# Side-chain replacements in a minibinder to a glucose phosphotransferase component

The surface covered by the binder is a shallow patch of β-strands, bordered by loops and short helices, with nonpolar side chains and histidines at its centre and acidic residues along its rim. It belongs to the glucose-specific IIC/IIB/IIA component of the Bacillota phosphotransferase system (PTS), of which the sequence used here may be a single domain. The 65-residue binder meets it with two helices and a short C-terminal tail.

Target sequence: MFLKFKKEEDICSPINGTVKPITEAPDPAFSQKMMGDGFCVEPEDGVVVSPVKGTVATVFPTKHAVGITTKKGLELIIHFGMETVSLNGEGFTALVEAGDKVDVGDELLKVDIEKIKDKVPSLVTPVVVSNAEGKTFDLVKEGKVNRGEVVLKVK

Starting binder: QENYSNMEIKLILLDAIDLAHREISKLKEAIKSGDAENEEEARELIRILKALIPILYKELRKMRQ

A model of the two together, with the target as the first chain:
Amino acid sequence: MFLKFKKEEDICSPINGTVKPITEAPDPAFSQKMMGDGFCVEPEDGVVVSPVKGTVATVFPTKHAVGITTKKGLELIIHFGMETVSLNGEGFTALVEAGDKVDVGDELLKVDIEKIKDKVPSLVTPVVVSNAEGKTFDLVKEGKVNRGEVVLKVK
Amino acid sequence: QENYSNMEIKLILLDAIDLAHREISKLKEAIKSGDAENEEEARELIRILKALIPILYKELRKMRQ
């Protein structure tokens, strides 16, 4: 008896911090779900890990955003902070590149948040599924989280 | 040209919005401090960037499907 067709995918927090609904993100591109559906995290530190098992689809040139595609075809965006493209890579170190396979907890970025926190309007970090149409999003954790804790279930 | 994914296009549009805001802030500061080489050109560029931002948001909203 091996027939099991539950298509639920778990998305973990990539960051130690405080999870909030995506609608609380301080930019309408995220809070109005223009970028997709998900959650955001107020980071405690600058260690960013993969929230899923998948393949790195892109690391943006300024290293403030990473895209990951899961085996089932979810397209995730992790966008560290608000307006952080304006830093032109300052404070960001990428530990992966496009094409890399990753598991939950594999390090993606190191961010020097002490260096950047006063140069951008917010460190709030959206984690969204950009191909959200036809999917159900269940935010199962809010508040304090550690990296690798399940936050969102997508089906 | 490269074929950008939908995810990449959304990020590029967001980056364009963010960079436009940053440039407006720089130009306003240059005018206020007297450092603008041509204040009227700086003001005209500010007007253009302010008009561009809502256009970029409109394109991003279209990509919600």

All structures and outcomes are computed, and none has been confirmed by experiment. Each mutant is made from, and compared with, the parent sequence, meaning the best design up to that point. Replacements are always in the binder.

(1) The mutant p.Asp18Leu alters a first-helix aspartate that rests against target Glu83 and Val85, close to the like charges of Asp27 and Glu83. The model indicates impaired binding. Leu18 touches target Asp27 and Glu83 but not Val85, and binder Leu11 loses target Met35. Removing the repulsion may gain little when it leaves a nonpolar group against two carboxylates.

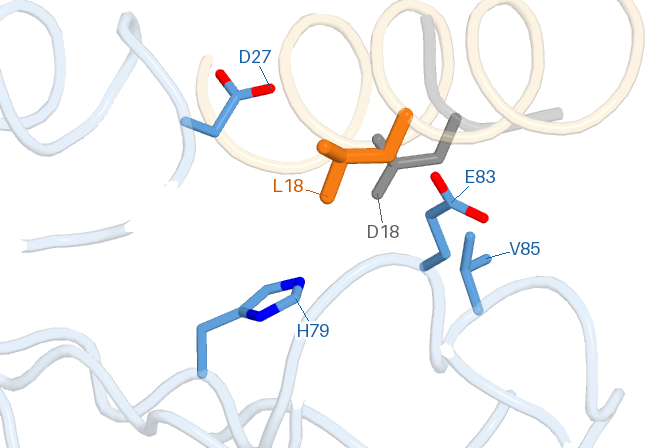
The p.Asp18Leu site with target Asp27, His79, Glu83 and Val85; in close-ups the old side chain is gray, the new one orange and target residues blue. The close-ups each come from a single predicted structure, whose polar contacts are dashed; the text goes by what most predictions agree on, which may be fewer bonds.

(2) The replacement p.Tyr57Phe removes a second-helix hydroxyl that hydrogen-bonds to target Asp27, while the ring lies on Pro28, Ala29 and Met34. Checked in silico, the change looks roughly neutral, and the parent sequence stays. Phe57 retains the ring contacts, which suggests that they matter more than the hydrogen bond.

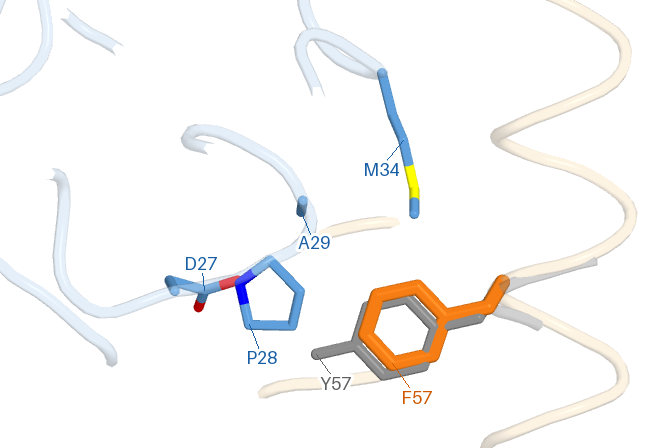
The p.Tyr57Phe site with target Asp27, Pro28, Ala29 and Met34.

(3) In p.Leu14Met+p.Tyr57Met+p.Arg61Ile, Tyr57 changes together with Leu14, which contacts target Phe30, Met35 and His79, and Arg61, which lies on target Met34. Predicted recognition of the target is much poorer. Met14 and Ile61 keep their predecessors' partners, but Met57 reaches only Met34. Loss of the ring over target Pro28 and Ala29 is a plausible cause, although it is not isolated.

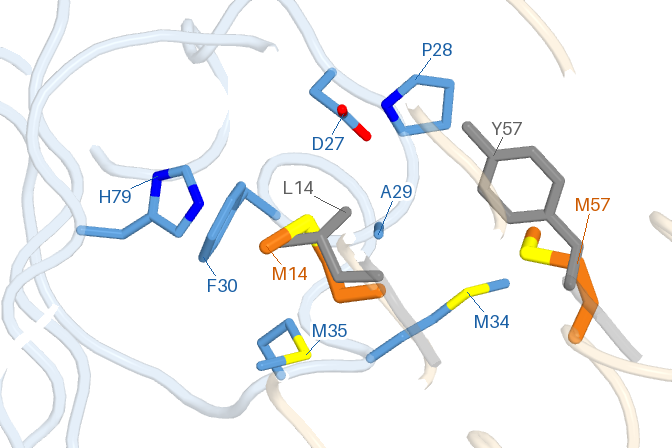
The p.Leu14Met and p.Tyr57Met sites with target Asp27, Pro28, Ala29, Phe30, Met34, Met35 and His79.

(4) The mutant p.Met7Phe+p.Ile12Leu+p.Asp15Ile changes the first helix. Met7 lies on target Gly67, Glu75 and Ile77, Ile12 touches Phe60, and Asp15 meets Val85 and hydrogen-bonds to His64. According to the prediction, the binder becomes far worse at holding the target. No reliable placement emerges, so contacts cannot explain the result.

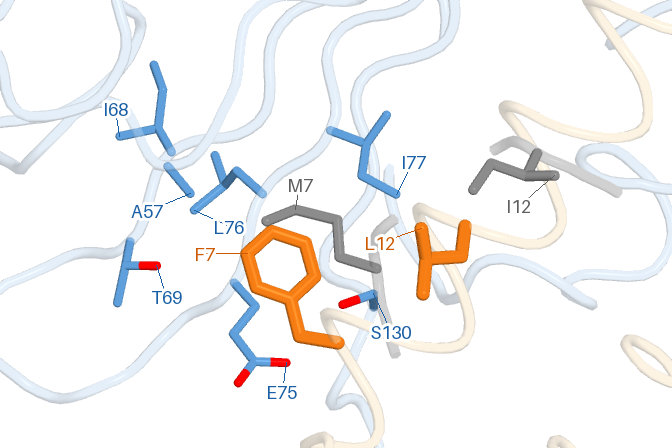
The p.Met7Phe and p.Ile12Leu sites, with target residues including Ala57, Thr69, Glu75 and Ile77.

(5) In p.Met7Trp+p.Leu60Trp+p.Arg64Ser, Met7 changes along with Leu60, which covers target Ala29, Met34 and Met35, and the tail's Arg64, which touches target Met34 and bonds to the Gln32 backbone. Binding is predicted to be much weaker, and the binder shifts position. Trp7 adds target Ala57 and a hydrogen bond to Thr69, Trp60 lies on Met35, Ile77 and Ser130, and Ser64 bonds to the Ser130 backbone. The two bulky rings may displace the helices, as binder Lys10 and Leu11 both leave target Met35.

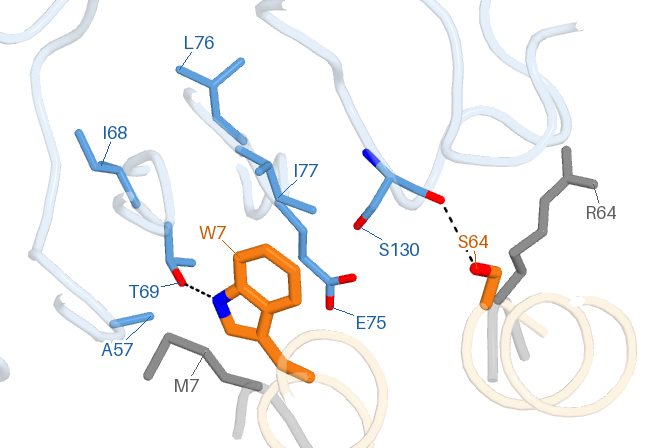
The p.Met7Trp and p.Arg64Ser sites with target Thr69, Glu75, Ile77 and Ser130, the old binder laid onto the new pose.

(6) The mutant p.Met7Phe+p.Arg61Gln+p.Gln65Met replaces Met7 on the target's strands, Arg61 on target Met34 and the terminal Gln65, which touches target Glu133. The model gives severely impaired binding. All three positions keep their partners, and Phe7 adds target Ala57, so the contacts leave the decline unexplained.

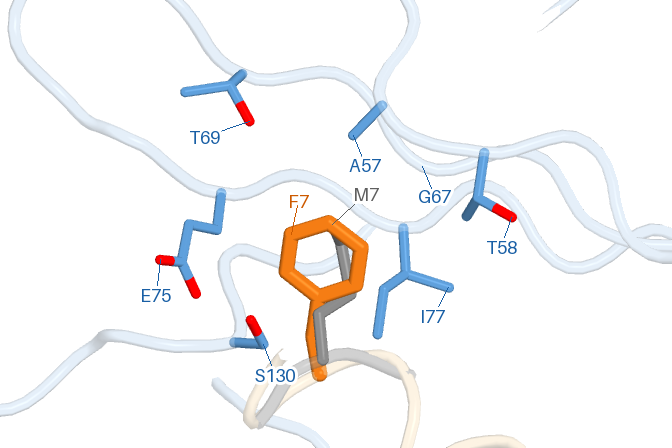
The p.Met7Phe site, with target residues including Ala57, Gly67, Glu75 and Ile77.

(7) The single replacement p.Gln65Phe puts an aromatic ring in place of the amide beside target Glu133. In silico, binding appears essentially unchanged, and the parent sequence is retained. Phe65 still touches Glu133, and binder Arg22 gains a hydrogen bond to the target Lys119 backbone. Nonpolar bulk seems to offer little at this acidic edge.

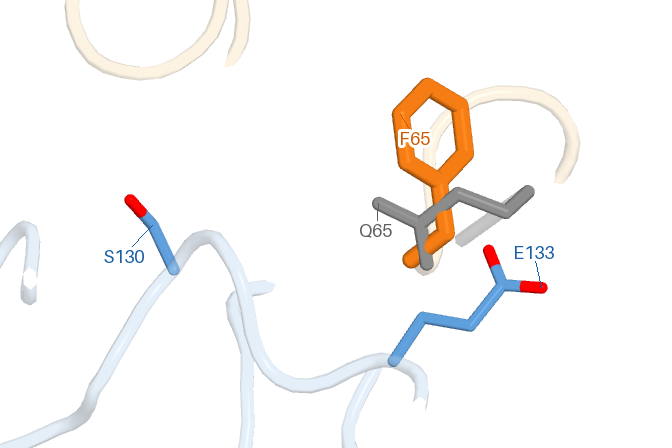
The p.Gln65Phe site with target Ser130 and Glu133.

(8) The replacement p.Leu19Glu introduces a charge where the first helix leans on target Val85. In this variant, modelled recognition is poorer. Glu19 makes no lasting contact with the target, probably because a carboxylate favors water over the valine surface that leucine covers.

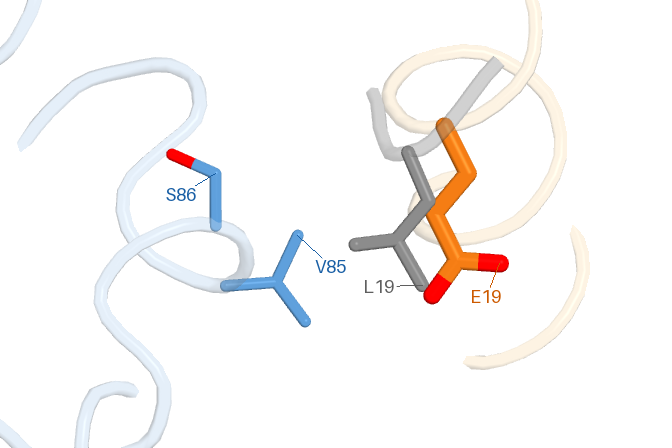
The p.Leu19Glu site with target Val85 and Ser86.

(9) The mutant p.Leu11Gln changes a first-helix leucine seated among target Met35, Phe60, Ala65 and Ile77. The prediction is a binder less able to hold the target. Gln11 keeps Phe60 and Ala65 and hydrogen-bonds to target His64, but loses Met35 and Ile77. The new bond apparently cannot compensate for placing an amide in a nonpolar hollow.

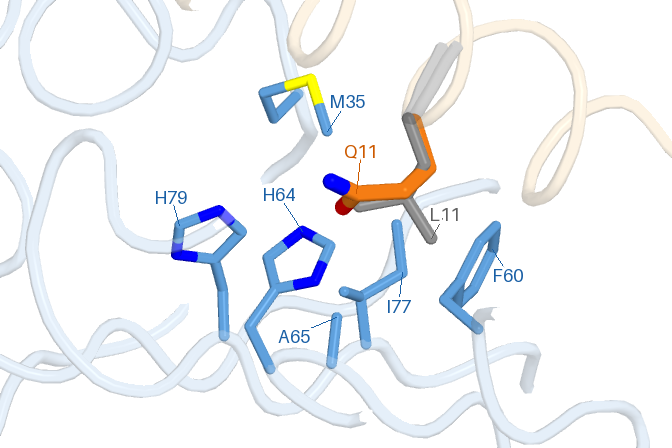
The p.Leu11Gln site with target Met35, Phe60, His64, Ala65, Ile77 and His79.

(10) In p.Leu14Phe+p.Asp15Ser+p.Leu60Tyr, rings replace the two leucines that flank target Met35, and serine replaces the aspartate bonded to target His64. Computed binding is far weaker, and the binder finds no dependable position. Crowding around Met35 is conceivable, but there are no trustworthy contacts to support it.

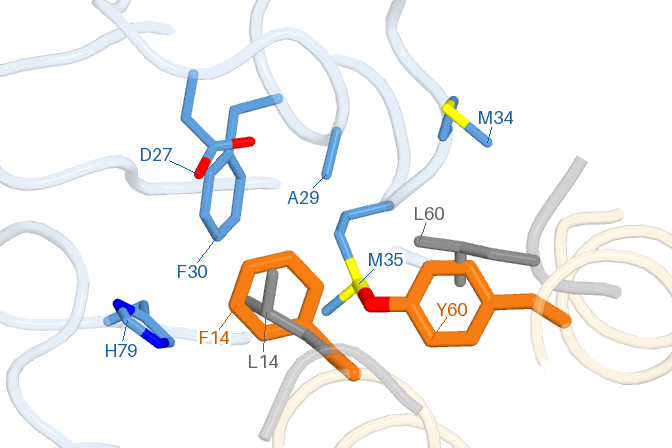
The p.Leu14Phe and p.Leu60Tyr sites, with target residues including Ala29, Phe30, Met34, Met35 and His79.

(11) The replacement p.Gln65Asn shortens the terminal side chain beside target Glu133 by one methylene group. The model indicates improved binding, and this mutant becomes the parent sequence. Asn65 hydrogen-bonds to the backbone of target Lys33, while its own backbone bonds to that of Glu133. The shorter amide may let the tail settle between two target loops.

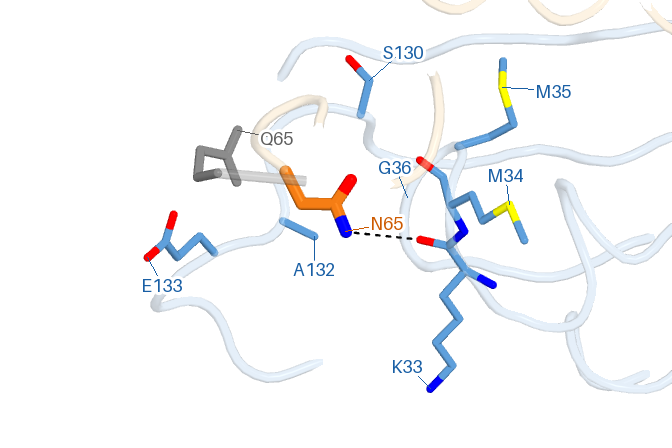
The p.Gln65Asn site with target Lys33, Met34, Met35, Gly36 and Glu133, the old binder laid onto the new pose.

(12) The mutant p.Asn6Phe+p.Leu11Ser+p.Leu19Ile alters Asn6, which grazes target Ser130, Leu11 in its hollow, and Leu19 on target Val85. Examined in silico, it looks like a large step down. Ser11 retains only target Phe60, while Phe6 and Ile19 merely brush the surface. Binder Glu8 and Ile12 also lose target Thr58 and Phe60, respectively. An underfilled hollow probably contributes, though the replacements are not separated.

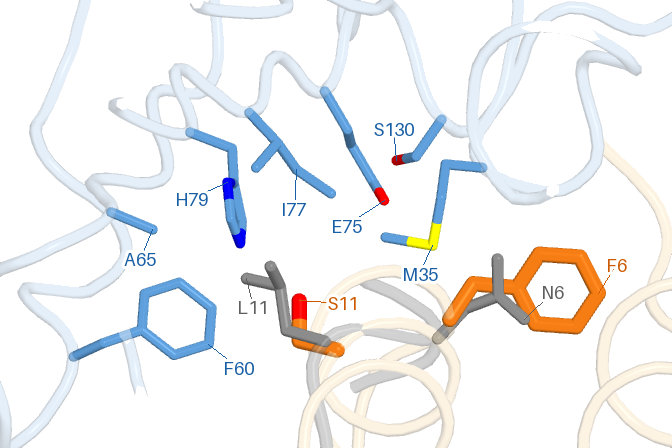
The p.Leu11Ser and p.Asn6Phe sites, with target residues including Met35, Phe60, Ala65, Ile77 and Ser130.

(13) In p.Asn6Asp+p.Leu11Thr+p.Arg64Met, Asn6 and Leu11 change together with Arg64, which in the present parent sequence forms a salt bridge with target Glu133. Recognition is predicted to be poorer. Asp6 has no stable partner, Thr11 touches only target Phe60, and Met64 rests on target Met34. Binder Asn65 also loses its bond to target Lys33, so both the hollow and the tail may share the cost.

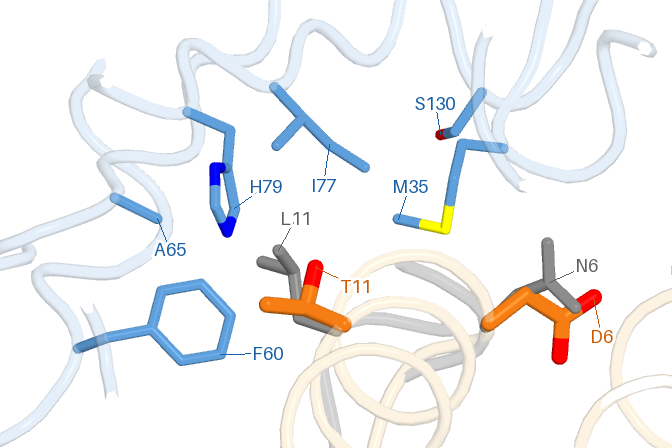
The p.Leu11Thr and p.Asn6Asp sites, with target residues including Met35, Phe60, Ala65, Ile77 and Ser130.

(14) The single replacement p.Leu11Asn puts a polar side chain of similar size against target Met35, Phe60, Ala65 and Ile77. According to the prediction, it loosens the binder's hold. Asn11 keeps only Phe60. Glutamine, serine, threonine and asparagine all give up target Ile77 and all occur in poorer mutants, which suggests a need for a nonpolar residue here.

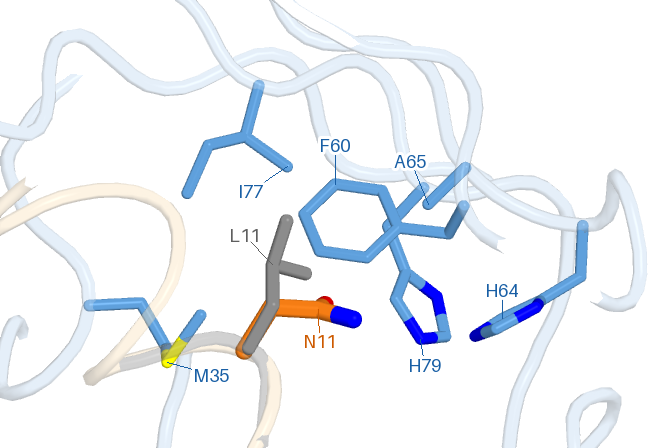
The p.Leu11Asn site with target Met35, Phe60, His64, Ala65, Ile77 and His79.

(15) The mutant p.Glu8Lys+p.Leu14Ile+p.His21Ser changes Glu8 on target Thr58, Leu14 on target Phe30, Met35 and His79, and His21, which skims target Glu83. Expected binding is much weaker. Ile14 keeps Met35 and gains Ala29 but loses Phe30 and His79, Lys8 only grazes target Phe60, and Ser21 has no persistent contact. Branching near the backbone may deny isoleucine the reach of leucine, although the other replacements could also contribute.

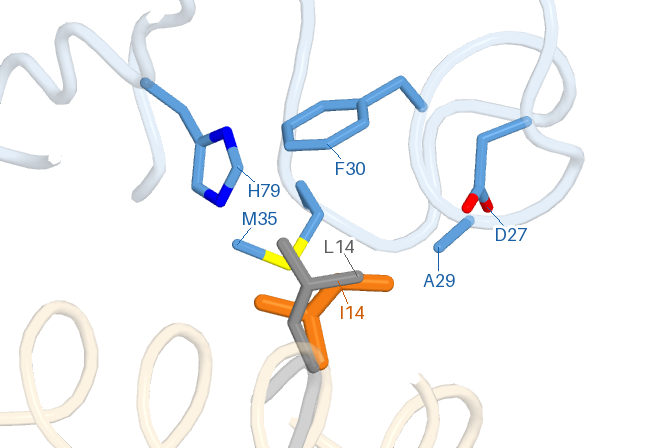
The p.Leu14Ile site with target Asp27, Ala29, Phe30, Met35 and His79.

(16) In p.Met7Phe+p.Asp15Ser+p.Leu19Asn, the residues replaced are Met7 on the target's strands, Leu19 on target Val85, and Asp15, which now touches target Phe60 and Val85 while bonding to His64. The model returns impaired binding. Phe7 again adds target Ala57, Ser15 keeps the packing without the hydrogen bond, and Asn19 scarcely meets Val85 or Ser86. As with glutamate, a polar residue at position 19 may forfeit useful nonpolar contact.

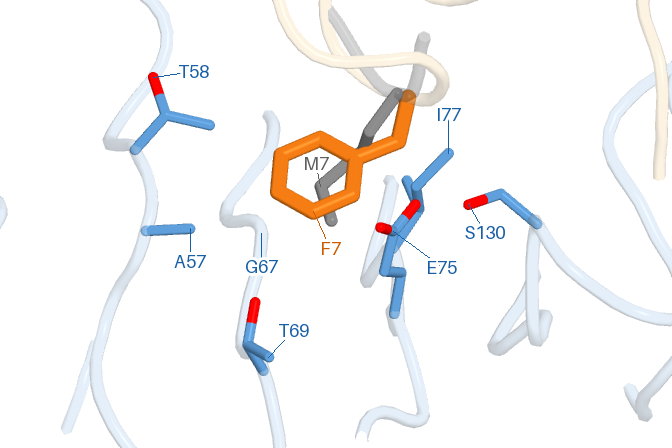
The p.Met7Phe site, with target residues including Ala57, Gly67, Glu75 and Ile77.

(17) The mutant p.Glu8Leu+p.Lys10Met+p.Arg22His replaces three charged residues. Glu8 touches target Thr58, Lys10 lies on Met35 and bonds to the Ser130 backbone, and Arg22 bonds to Ser86. Checked in silico, the combination looks weaker. Leu8 moves to target Phe60, while Met10 and His22 keep their neighbours without hydrogen bonds, and binder Tyr57 loses target Asp27 and Pro28. The lost anchor at Ser130 is one possible cause.

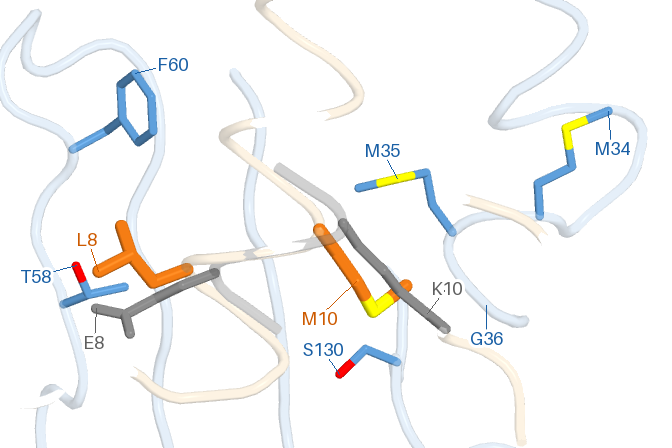
The p.Lys10Met and p.Glu8Leu sites with target Met34, Met35, Gly36, Thr58, Phe60 and Ser130.

(18) In p.Asp15Ala+p.His21Lys+p.Arg22Met, Asp15 and Arg22, hydrogen-bonded to target His64 and Ser86 respectively, change together with His21 at the fringe of target Glu83. Predicted recognition is better, and this mutant becomes the parent sequence. Lys21 forms salt bridges with target Asp27 and Glu83, Ala15 stays on Phe60 and Val85, and Met22 rests on Ser86. Both hydrogen bonds are lost, and binder Leu11 now touches only target Phe60 and Ile77. Charge pairing at the acidic rim is a plausible source of the gain, but no mutant isolates it.

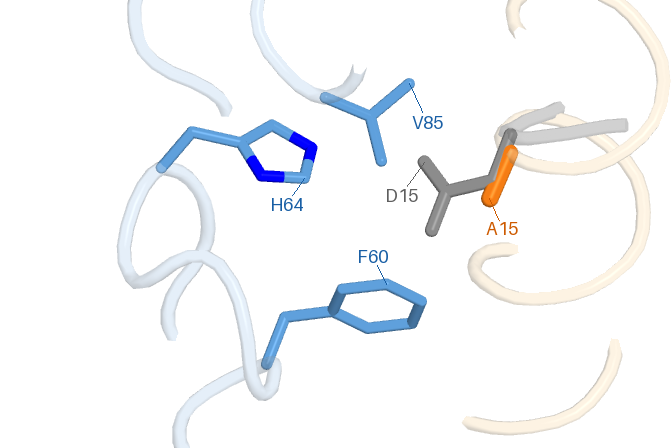
The p.Asp15Ala site with target Phe60, His64 and Val85.

The best design overall is p.Asp15Ala+p.His21Lys+p.Arg22Met+p.Gln65Asn, which is predicted to bind better than the starting binder through a confidently modelled interface. In it, Asn65 touches target Glu133 without its earlier hydrogen bonds, so the explanation for that gain remains tentative.

Final binder: QENYSNMEIKLILLAAIDLAKMEISKLKEAIKSGDAENEEEARELIRILKALIPILYKELRKMRN

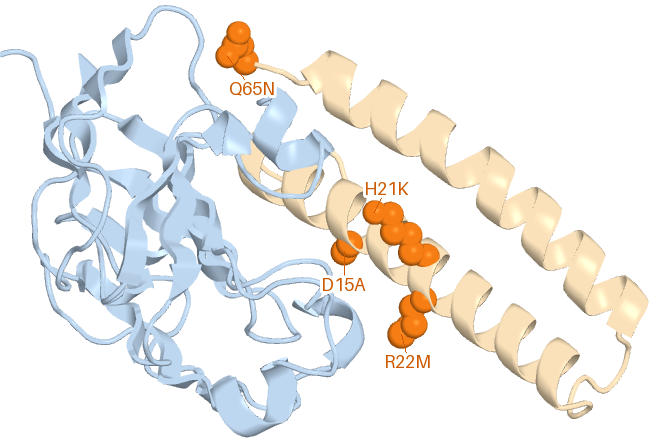
The whole final complex, with the target pale blue, the binder pale orange and side chains that differ from the start as orange spheres.

For this target, the predictions favor a nonpolar core of moderately sized side chains. The clearest cases are binder Leu11 against target Phe60 and Ile77, and Leu19 against Val85, where single polar replacements weaken predicted binding. Binder Met7 on the strands and Leu14 and Leu60 around target Met35 also appear worth keeping, although they are changed only in combination. Position 57 seems to need a ring over target Pro28, Ala29 and Met34, with or without a hydroxyl.

At the rim, the predictions favor polar residues: asparagine at position 65 near target Glu133, aspartate over leucine at 18 and, less certainly, Lys10 bonded to the target backbone and Lys21 beside target Asp27 and Glu83. Alanine at 15 and methionine at 22 are accommodated in that last combination, so the hydrogen bonds to target His64 and Ser86 appear dispensable. The choices to avoid are polar side chains at positions 11 and 19, leucine against the acidic pair at 18, and probably aromatic rings at 7, 14 and 60, which occur only in mutants predicted to bind less well.